Engineer: The target is a putative Se/S carrier protein-like domain-containing protein from Bacillota: MKNYYCVLTFHNTHYALNTEKILKENHIPIKLMPVPRQVSSSCGIAAEFPCEDREMILKLCTEHHIEIDEIHKIQKQEKGNWFTKLMGTNS

The starting binder is a nanobody: EVKLVESGGGLVQPGGSLRLSCAASGRTSGIDATGWYRQTPGKQRDLVAGISSDDETGYGDSVKGRFTISRDNTKNTVYLQMNSLKPEDTAVYYCAALEMFYFYGGNFLYWGQGTQVTVSS

Modelled complex:
């Protein structure tokens, strides 16, 4: 399992919402989130995305003329418990 | 997108063995763990075994010592070797792939269609 997660920052809220729409339309799982404290950004909205999709995200942003701010790999503070997630009491 | 296809189910005698396969295709590099579940009519799906992307494994108590989960990354396939099968192991077996998001603790589960295992004399 990865010891880091990937975050995309945006110049403003409009770019964040538009990017989320386009990525979801292209089946890239993305979740909007507050900008992590480890990251400085002019916009308070960021997105977590699967690190393996970095190159596809950059390609889609170029094709749709979307200017993203930055992409960050951020160290996880705690390793997730994959087995507990699979067991899910009611998932 | 991830697509999962199970195979290897069937009818087997008590004490027999079967190997289930879960072949993954599509965007498989984002999978953090794969699990085998089983379901009998009227019950929820129960986790039988799981394997992480780091090859860590876990098992349900009822199958420890009898079932072994493994992965062949060259084929994007996860296997469940089932030995010493008992009638209570009869169920539809499903594989599922887990993709975890860190910030919210959420996840995506992708499910296969299931394969029937019947243990009967």
């Amino acid at each position: 399992m990865k010891n880091y997660y990937c975050v995309l920052t945006f110049h403003n809220t409009h770019y964040a919402l538009n990017t989320e729409k386009i990525l979801k339309e292209n089946h890239i799982p993305i979740k909007l989130m507050p900008v992590p404290r480890q990251v400085s950004s002019s916009c308070g909205i960021a997105a977590e995305f699967p690190c393996e999709d970095r190159e596809m995200i950059l390609k889609l942003c170029t094709e749709h003329h979307i200017e993203i701010d930055e992409i960050h790999k951020i160290q996880k503070q705690e390793k997730g418990n994959w087995f507990t997630k699979l067991m899910g009491t009611n998932s | 997108e991830v697509k999962l296809v199970e195979s290897g189910g069937g009818l087997v005698q008590p004490g027999g063995s079967l190997r289930l396969s879960c072949a993954a295709s599509g965007r498989t590099s984002g999978i953090d763990a794969t699990g085998w579940y089983r379901q009998t009519p009227g019950k929820q799906r129960d986790l039988v075994a799981g394997i992480s992307s780091d090859d860590e494994t876990g098992y349900g108590d009822s199958v420890k010592g009898r079932f072994t989960i493994s992965r062949d990354n060259t084929k994007n396939t996860v296997y469940l070797q089932m030995n010493s099968l008992k009638p209570e192991d009869t169920a539809v077996y499903y594989c599922a792939a887990l993709e975890m998001f860190y910030f919210y603790g959420g996840n995506f589960l992708y499910w296969g269609q299931g394969t029937q295992v019947t243990v009967s004399s």

Where do they meet?

Analyst: Numbering each chain sequentially, the nanobody's CDR3 loop lies across target residues Pro29 to Pro34 and hydrogen-bonds to target Glu48. Its framework and loops also cover a target helix bearing Trp82, Phe83 and Leu86. All structures and binding effects here are computed estimates that experiments would have to confirm.

Engineer: In the nanobody, is methionine in place of Glu56 favourable for binding?

Analyst: No, it is predicted to be unfavourable. Glu56 touches and hydrogen-bonds to target Trp82. The mutant cannot be placed reliably, so the cause is unclear.

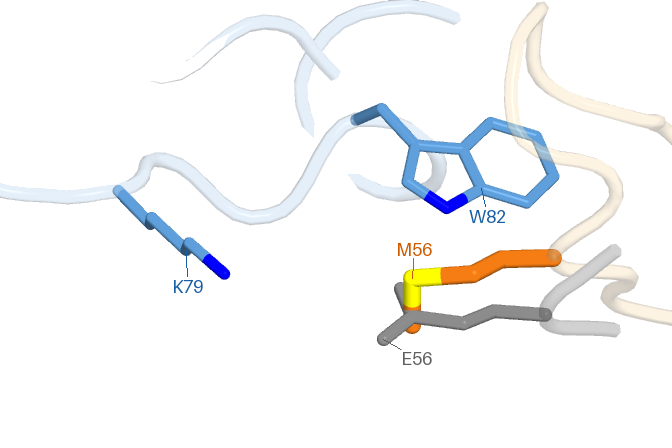
Methionine in place of Glu56 near target Lys79 and Trp82, with the old side chain gray, the new orange and target residues blue. Only one of the repeated predictions is pictured each time, with dashes for its possible hydrogen bonds; the description keeps to bonds found in a majority of the models.

Engineer: With aspartate in place of Gly106, does the nanobody bind more or less avidly?

Analyst: More avidly, the predictions suggest, making this the running best. The CDR3 glycine only grazes target Lys31, whereas aspartate rests against it and forms a salt bridge, which probably explains the gain.

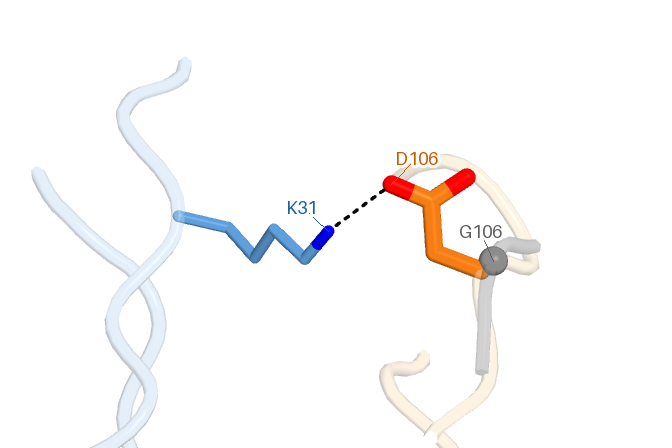
Aspartate in place of Gly106, beside target Lys31.

Engineer: Would a mutant with tryptophan in place of Phe101 beat the running best?

Analyst: Probably not; it is expected to fall short. The larger CDR3 ring keeps target Pro29, Lys31, Glu48 and Pro50 as neighbours and adds target Phe49, so the contacts don't explain the decline.

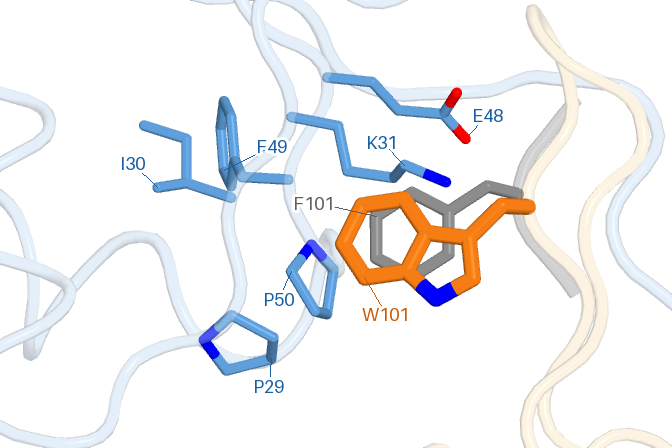
Tryptophan in place of Phe101, among target Pro29, Lys31, Glu48, Phe49 and Pro50.

Engineer: Would serine in place of Gly30, aspartate in place of Glu56 and arginine in place of Glu99 be a gain or a loss?

Analyst: A predicted gain, and all three carry forward. Ser30 reaches target Pro50, while Asp56 stays against target Trp82 without the hydrogen bond. Arg99 removes a negative charge near target Glu52, plausibly easing repulsion, though no substitution can take sole credit.

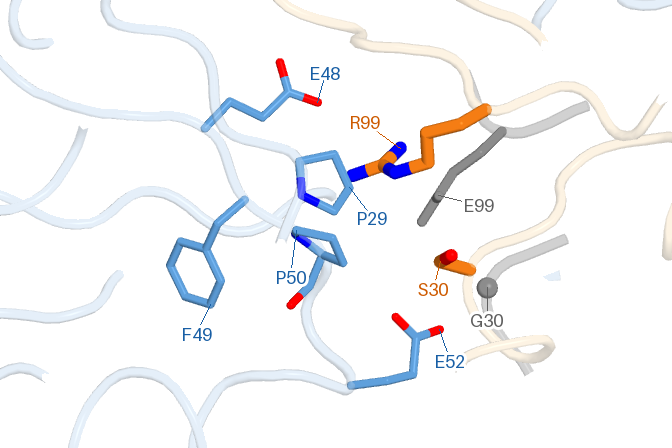
Arginine in place of Glu99 and serine in place of Gly30, near target Pro50 and Glu52.

Engineer: Is lysine in place of Ile51 a favourable change?

Analyst: No, unfavourable as modelled. Either CDR2 residue only brushes target Trp82, so the contacts offer no explanation. Lysine might disturb the nanobody's own hydrophobic packing.

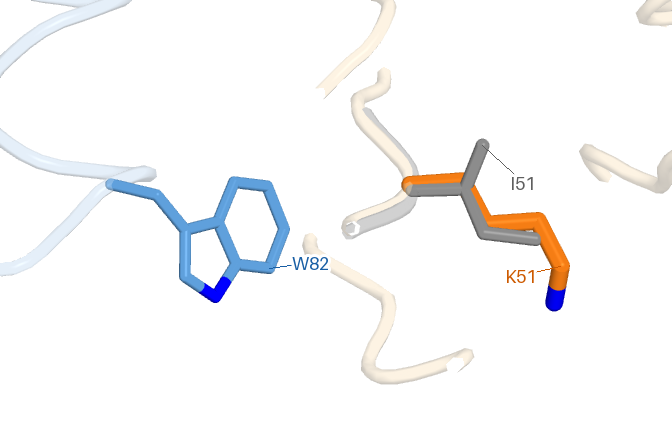
Lysine in place of Ile51, near target Trp82.

Engineer: With leucine in place of Ile51, glycine in place of Ser53 and alanine in place of Gly58, is binding more or less avid?

Analyst: Apparently neither; predicted binding is about the same, so the running best stays. Ala58 makes fuller contact with target Phe83 than glycine does, while positions 51 and 53 still hardly engage the target.

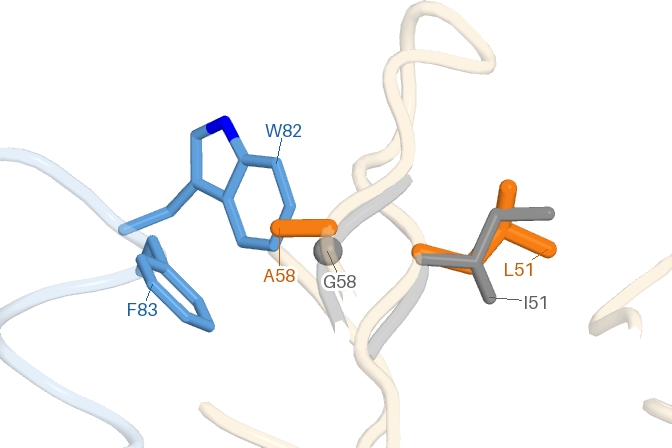
Alanine in place of Gly58 and leucine in place of Ile51, near target Trp82 and Phe83.

Engineer: If built, would a mutant with isoleucine in place of Phe103 beat the running best?

Analyst: Probably not; its computed binding falls short. In CDR3, Phe103 lies against target Tyr5, Met33 and Pro34. Isoleucine keeps the backbone hydrogen bond to target Glu48 and reaches target Val7 and Pro36, but leaves target Pro34. A flat ring may suit this hydrophobic patch better.

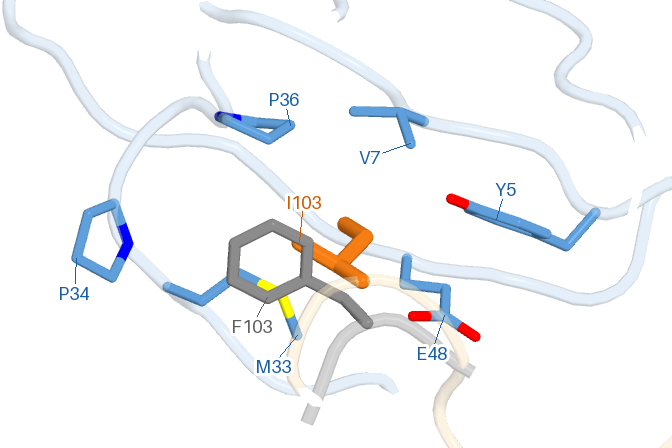
Isoleucine in place of Phe103, among target Tyr5, Val7, Met33, Pro34 and Pro36.

Engineer: Would valine in place of Phe103 be a gain or a loss?

Analyst: A predicted loss. Valine likewise gives up target Pro34 while reaching target Pro36, again suggesting that a branched side chain cannot stand in for the ring.

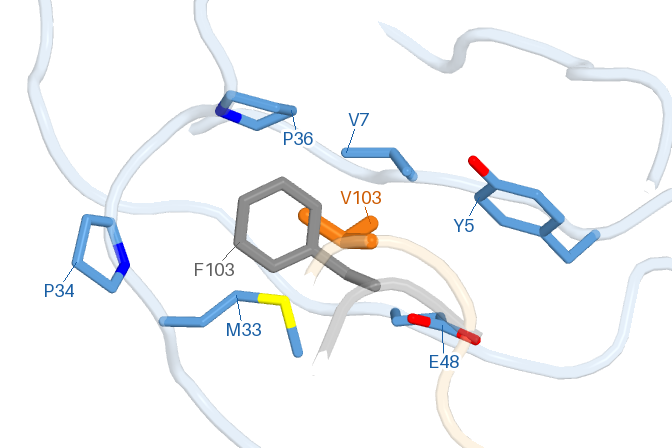
Valine in place of Phe103, among target Tyr5, Met33, Pro34 and Pro36.

Engineer: Could you say whether tyrosine in place of Gly35 is favourable?

Analyst: It is predicted to be strongly unfavourable. Gly35 just grazes target Leu86, and the mutant has no dependable bound arrangement. There may be no room for a ring.

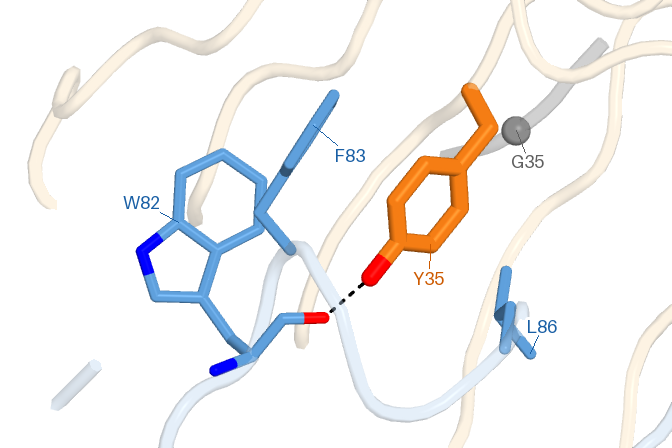
Tyrosine in place of Gly35, near target Trp82, Phe83 and Leu86.

Engineer: With tyrosine in place of Phe108, does it bind more or less avidly?

Analyst: Neither, it seems; modelled binding looks unchanged, and Phe108 stays. Neither ring holds a lasting contact with the target.

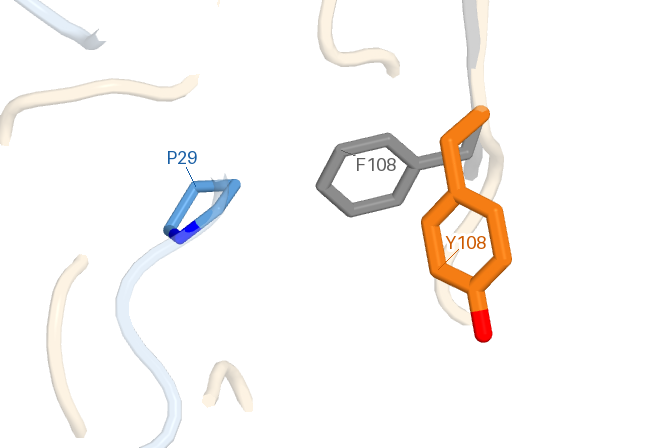
Tyrosine in place of Phe108, near target Pro29.

Engineer: Would glutamate in place of Asp56, glutamate in place of Arg99 and glycine in place of Asp106 beat the running best?

Analyst: Probably not; the mutant is predicted to fall far short. These reversions restore the hydrogen bond to target Trp82, but remove the salt bridge to target Lys31 and loosen contact with target Pro50. Poorer charge matching may contribute, though the effects aren't separated.

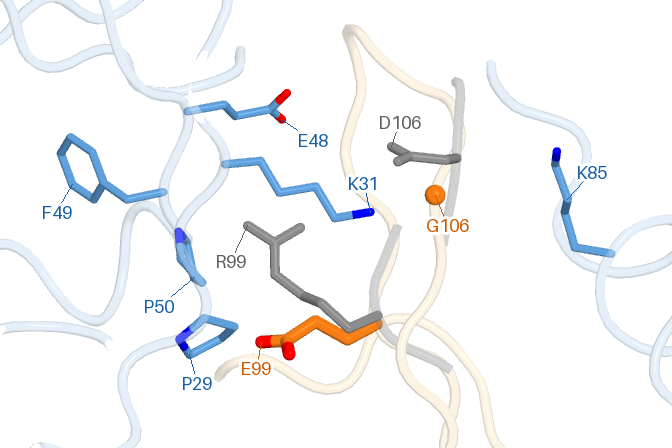
Glutamate in place of Arg99 and glycine in place of Asp106, near target Pro29, Lys31 and Pro50.

Engineer: Would tryptophan in place of Asp54, phenylalanine in place of Arg99 and asparagine in place of Tyr102 be a gain or a loss?

Analyst: A computed loss. Trp54 reaches target Trp82 but forfeits a hydrogen bond to the backbone of target Met1. Phe99 adds contact with target Pro29, and Asn102 adds a hydrogen bond to target Glu48. Which substitution does the harm is unresolved.

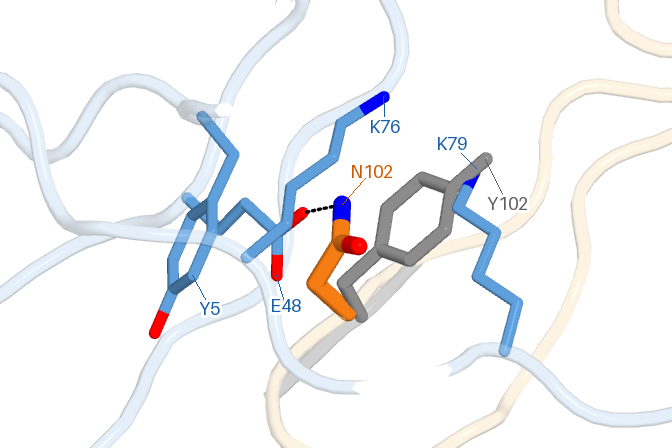
Asparagine in place of Tyr102, near target Tyr5, Glu48 and Lys76.

Engineer: Is valine in place of Phe101 favourable?

Analyst: No, highly unfavourable in the predictions. Phenylalanine spans target Pro29, Ile30, Lys31 and Glu48, while valine scarcely reaches the last. The nanobody's Asp106 also loses its salt bridge, so bulk here may brace the loop.

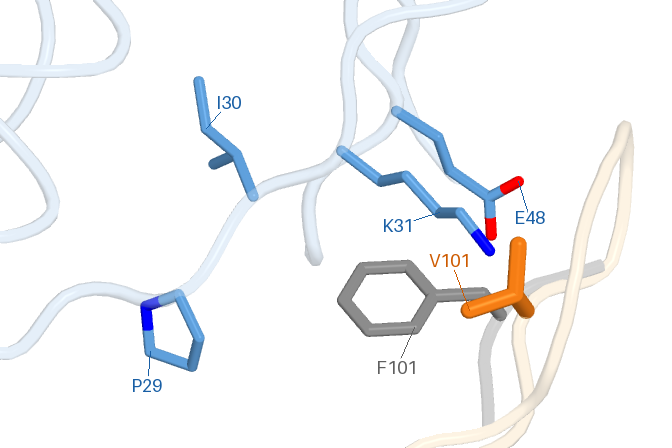
Valine in place of Phe101, near target Pro29, Ile30, Lys31 and Glu48.

Engineer: With tryptophan in place of Phe101 on the present running best, is binding more or less avid?

Analyst: More avid, as modelled, and this becomes the running best. Both rings touch target Pro29, Ile30, Lys31 and Glu48, and tryptophan may cover them more fully. The same substitution fares worse without the nanobody's Ser30, Asp56 and Arg99, so its value apparently depends on its surroundings.

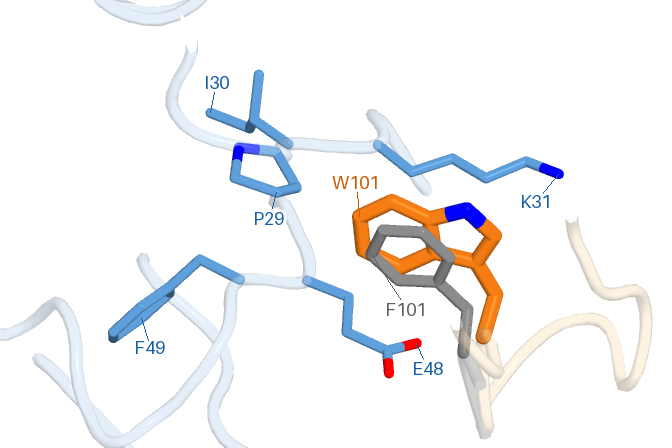
Tryptophan in place of Phe101, near target Pro29, Ile30, Lys31 and Glu48.

Engineer: Would a mutant with aspartate in place of Asn107 beat the running best?

Analyst: Probably not; weaker binding is expected. Asn107 leans on target Lys85, whereas aspartate, despite its complementary charge, finds no stable partner in this mutant.

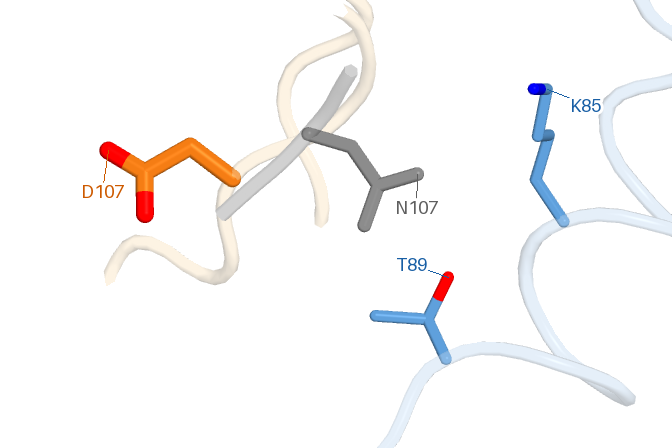
Aspartate in place of Asn107, near target Lys85 and Thr89.

Engineer: Would methionine in place of Tyr59, methionine in place of Phe103 and aspartate in place of Asn107 be a gain or a loss?

Analyst: A large predicted loss. Position 59 only skims target Phe83 either way, and Met103 loses target Pro34, as isoleucine and valine do. Here Asp107 does form a salt bridge with target Lys85, without rescuing the mutant. The blame cannot be assigned to one substitution.

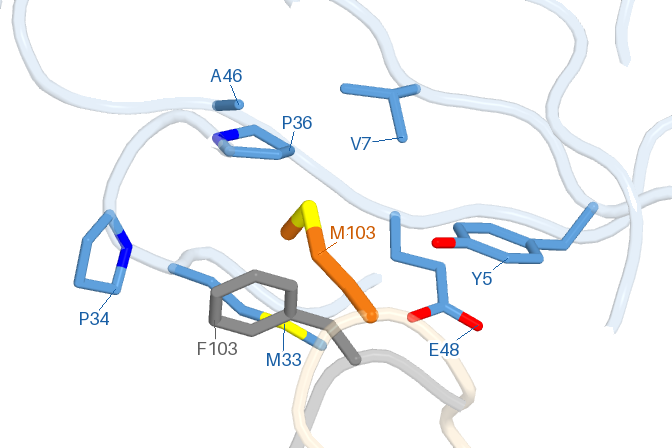
Methionine in place of Phe103, among target Tyr5, Val7, Met33, Pro34 and Pro36.

Engineer: Are valine in place of Ser52, tyrosine in place of Asp56 and glutamine in place of Trp101 favourable together?

Analyst: No, they are computed to be very unfavourable. Ser52 and Asp56 both touch target Trp82, and Trp101 covers the patch around target Pro29. The mutant's placement is uncertain, so crowding at the first site and lost ring packing at the second are only possibilities.

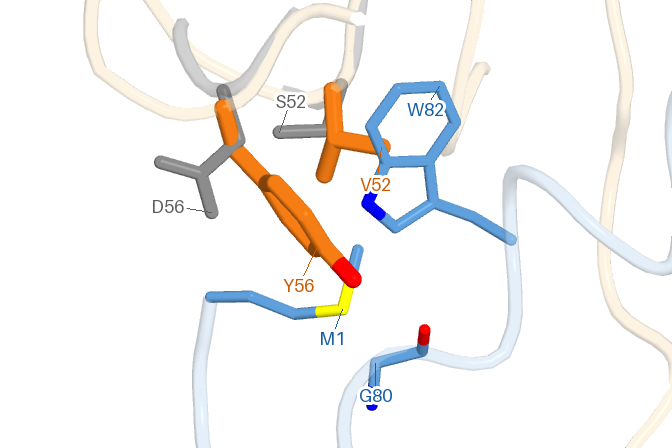
Tyrosine in place of Asp56 and valine in place of Ser52, laid onto the earlier design's pose near target Met1, Gly80 and Trp82.

Engineer: Which design is best overall?

Analyst: The nanobody carrying Ser30, Asp56, Arg99, Trp101 and Asp106: EVKLVESGGGLVQPGGSLRLSCAASGRTSSIDATGWYRQTPGKQRDLVAGISSDDDTGYGDSVKGRFTISRDNTKNTVYLQMNSLKPEDTAVYYCAALRMWYFYGDNFLYWGQGTQVTVSS

Its predicted binding is far better than the starting design's, with moderate confidence in the interface.

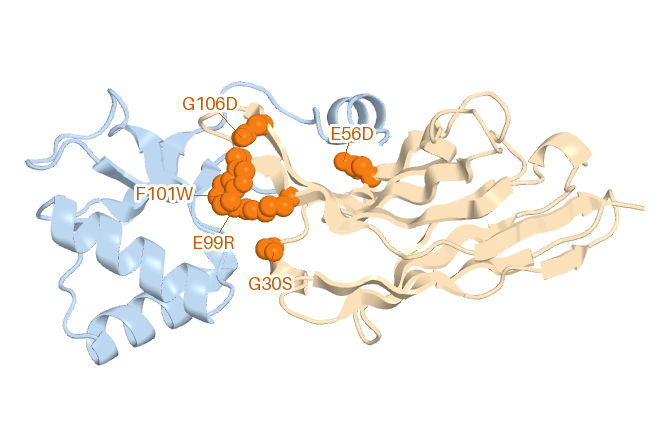
The final complex, with the target pale blue, the binder pale orange and side chains that differ from the start as orange spheres.

Engineer: What does this target want from a binder?

Analyst: The predictions favour an aromatic CDR3, with a large ring at 101 over target Pro29 to Lys31, and phenylalanine at 103 against target Tyr5, Met33 and Pro34. Backbone hydrogen bonds join binder positions 102 and 103 to target Glu48. Aspartate is favoured at 106, opposite target Lys31, as is the binder's combination of Ser30, Asp56 and Arg99, alongside which tryptophan is preferred at 101. Binder Tyr37, Leu47, Leu98 and Met100 cover the target helix, though their importance is untested.

In the binder, the predictions argue against valine at 101, aliphatic replacements at 103, tyrosine at 35, lysine at 51, methionine at 56 and aspartate at 107.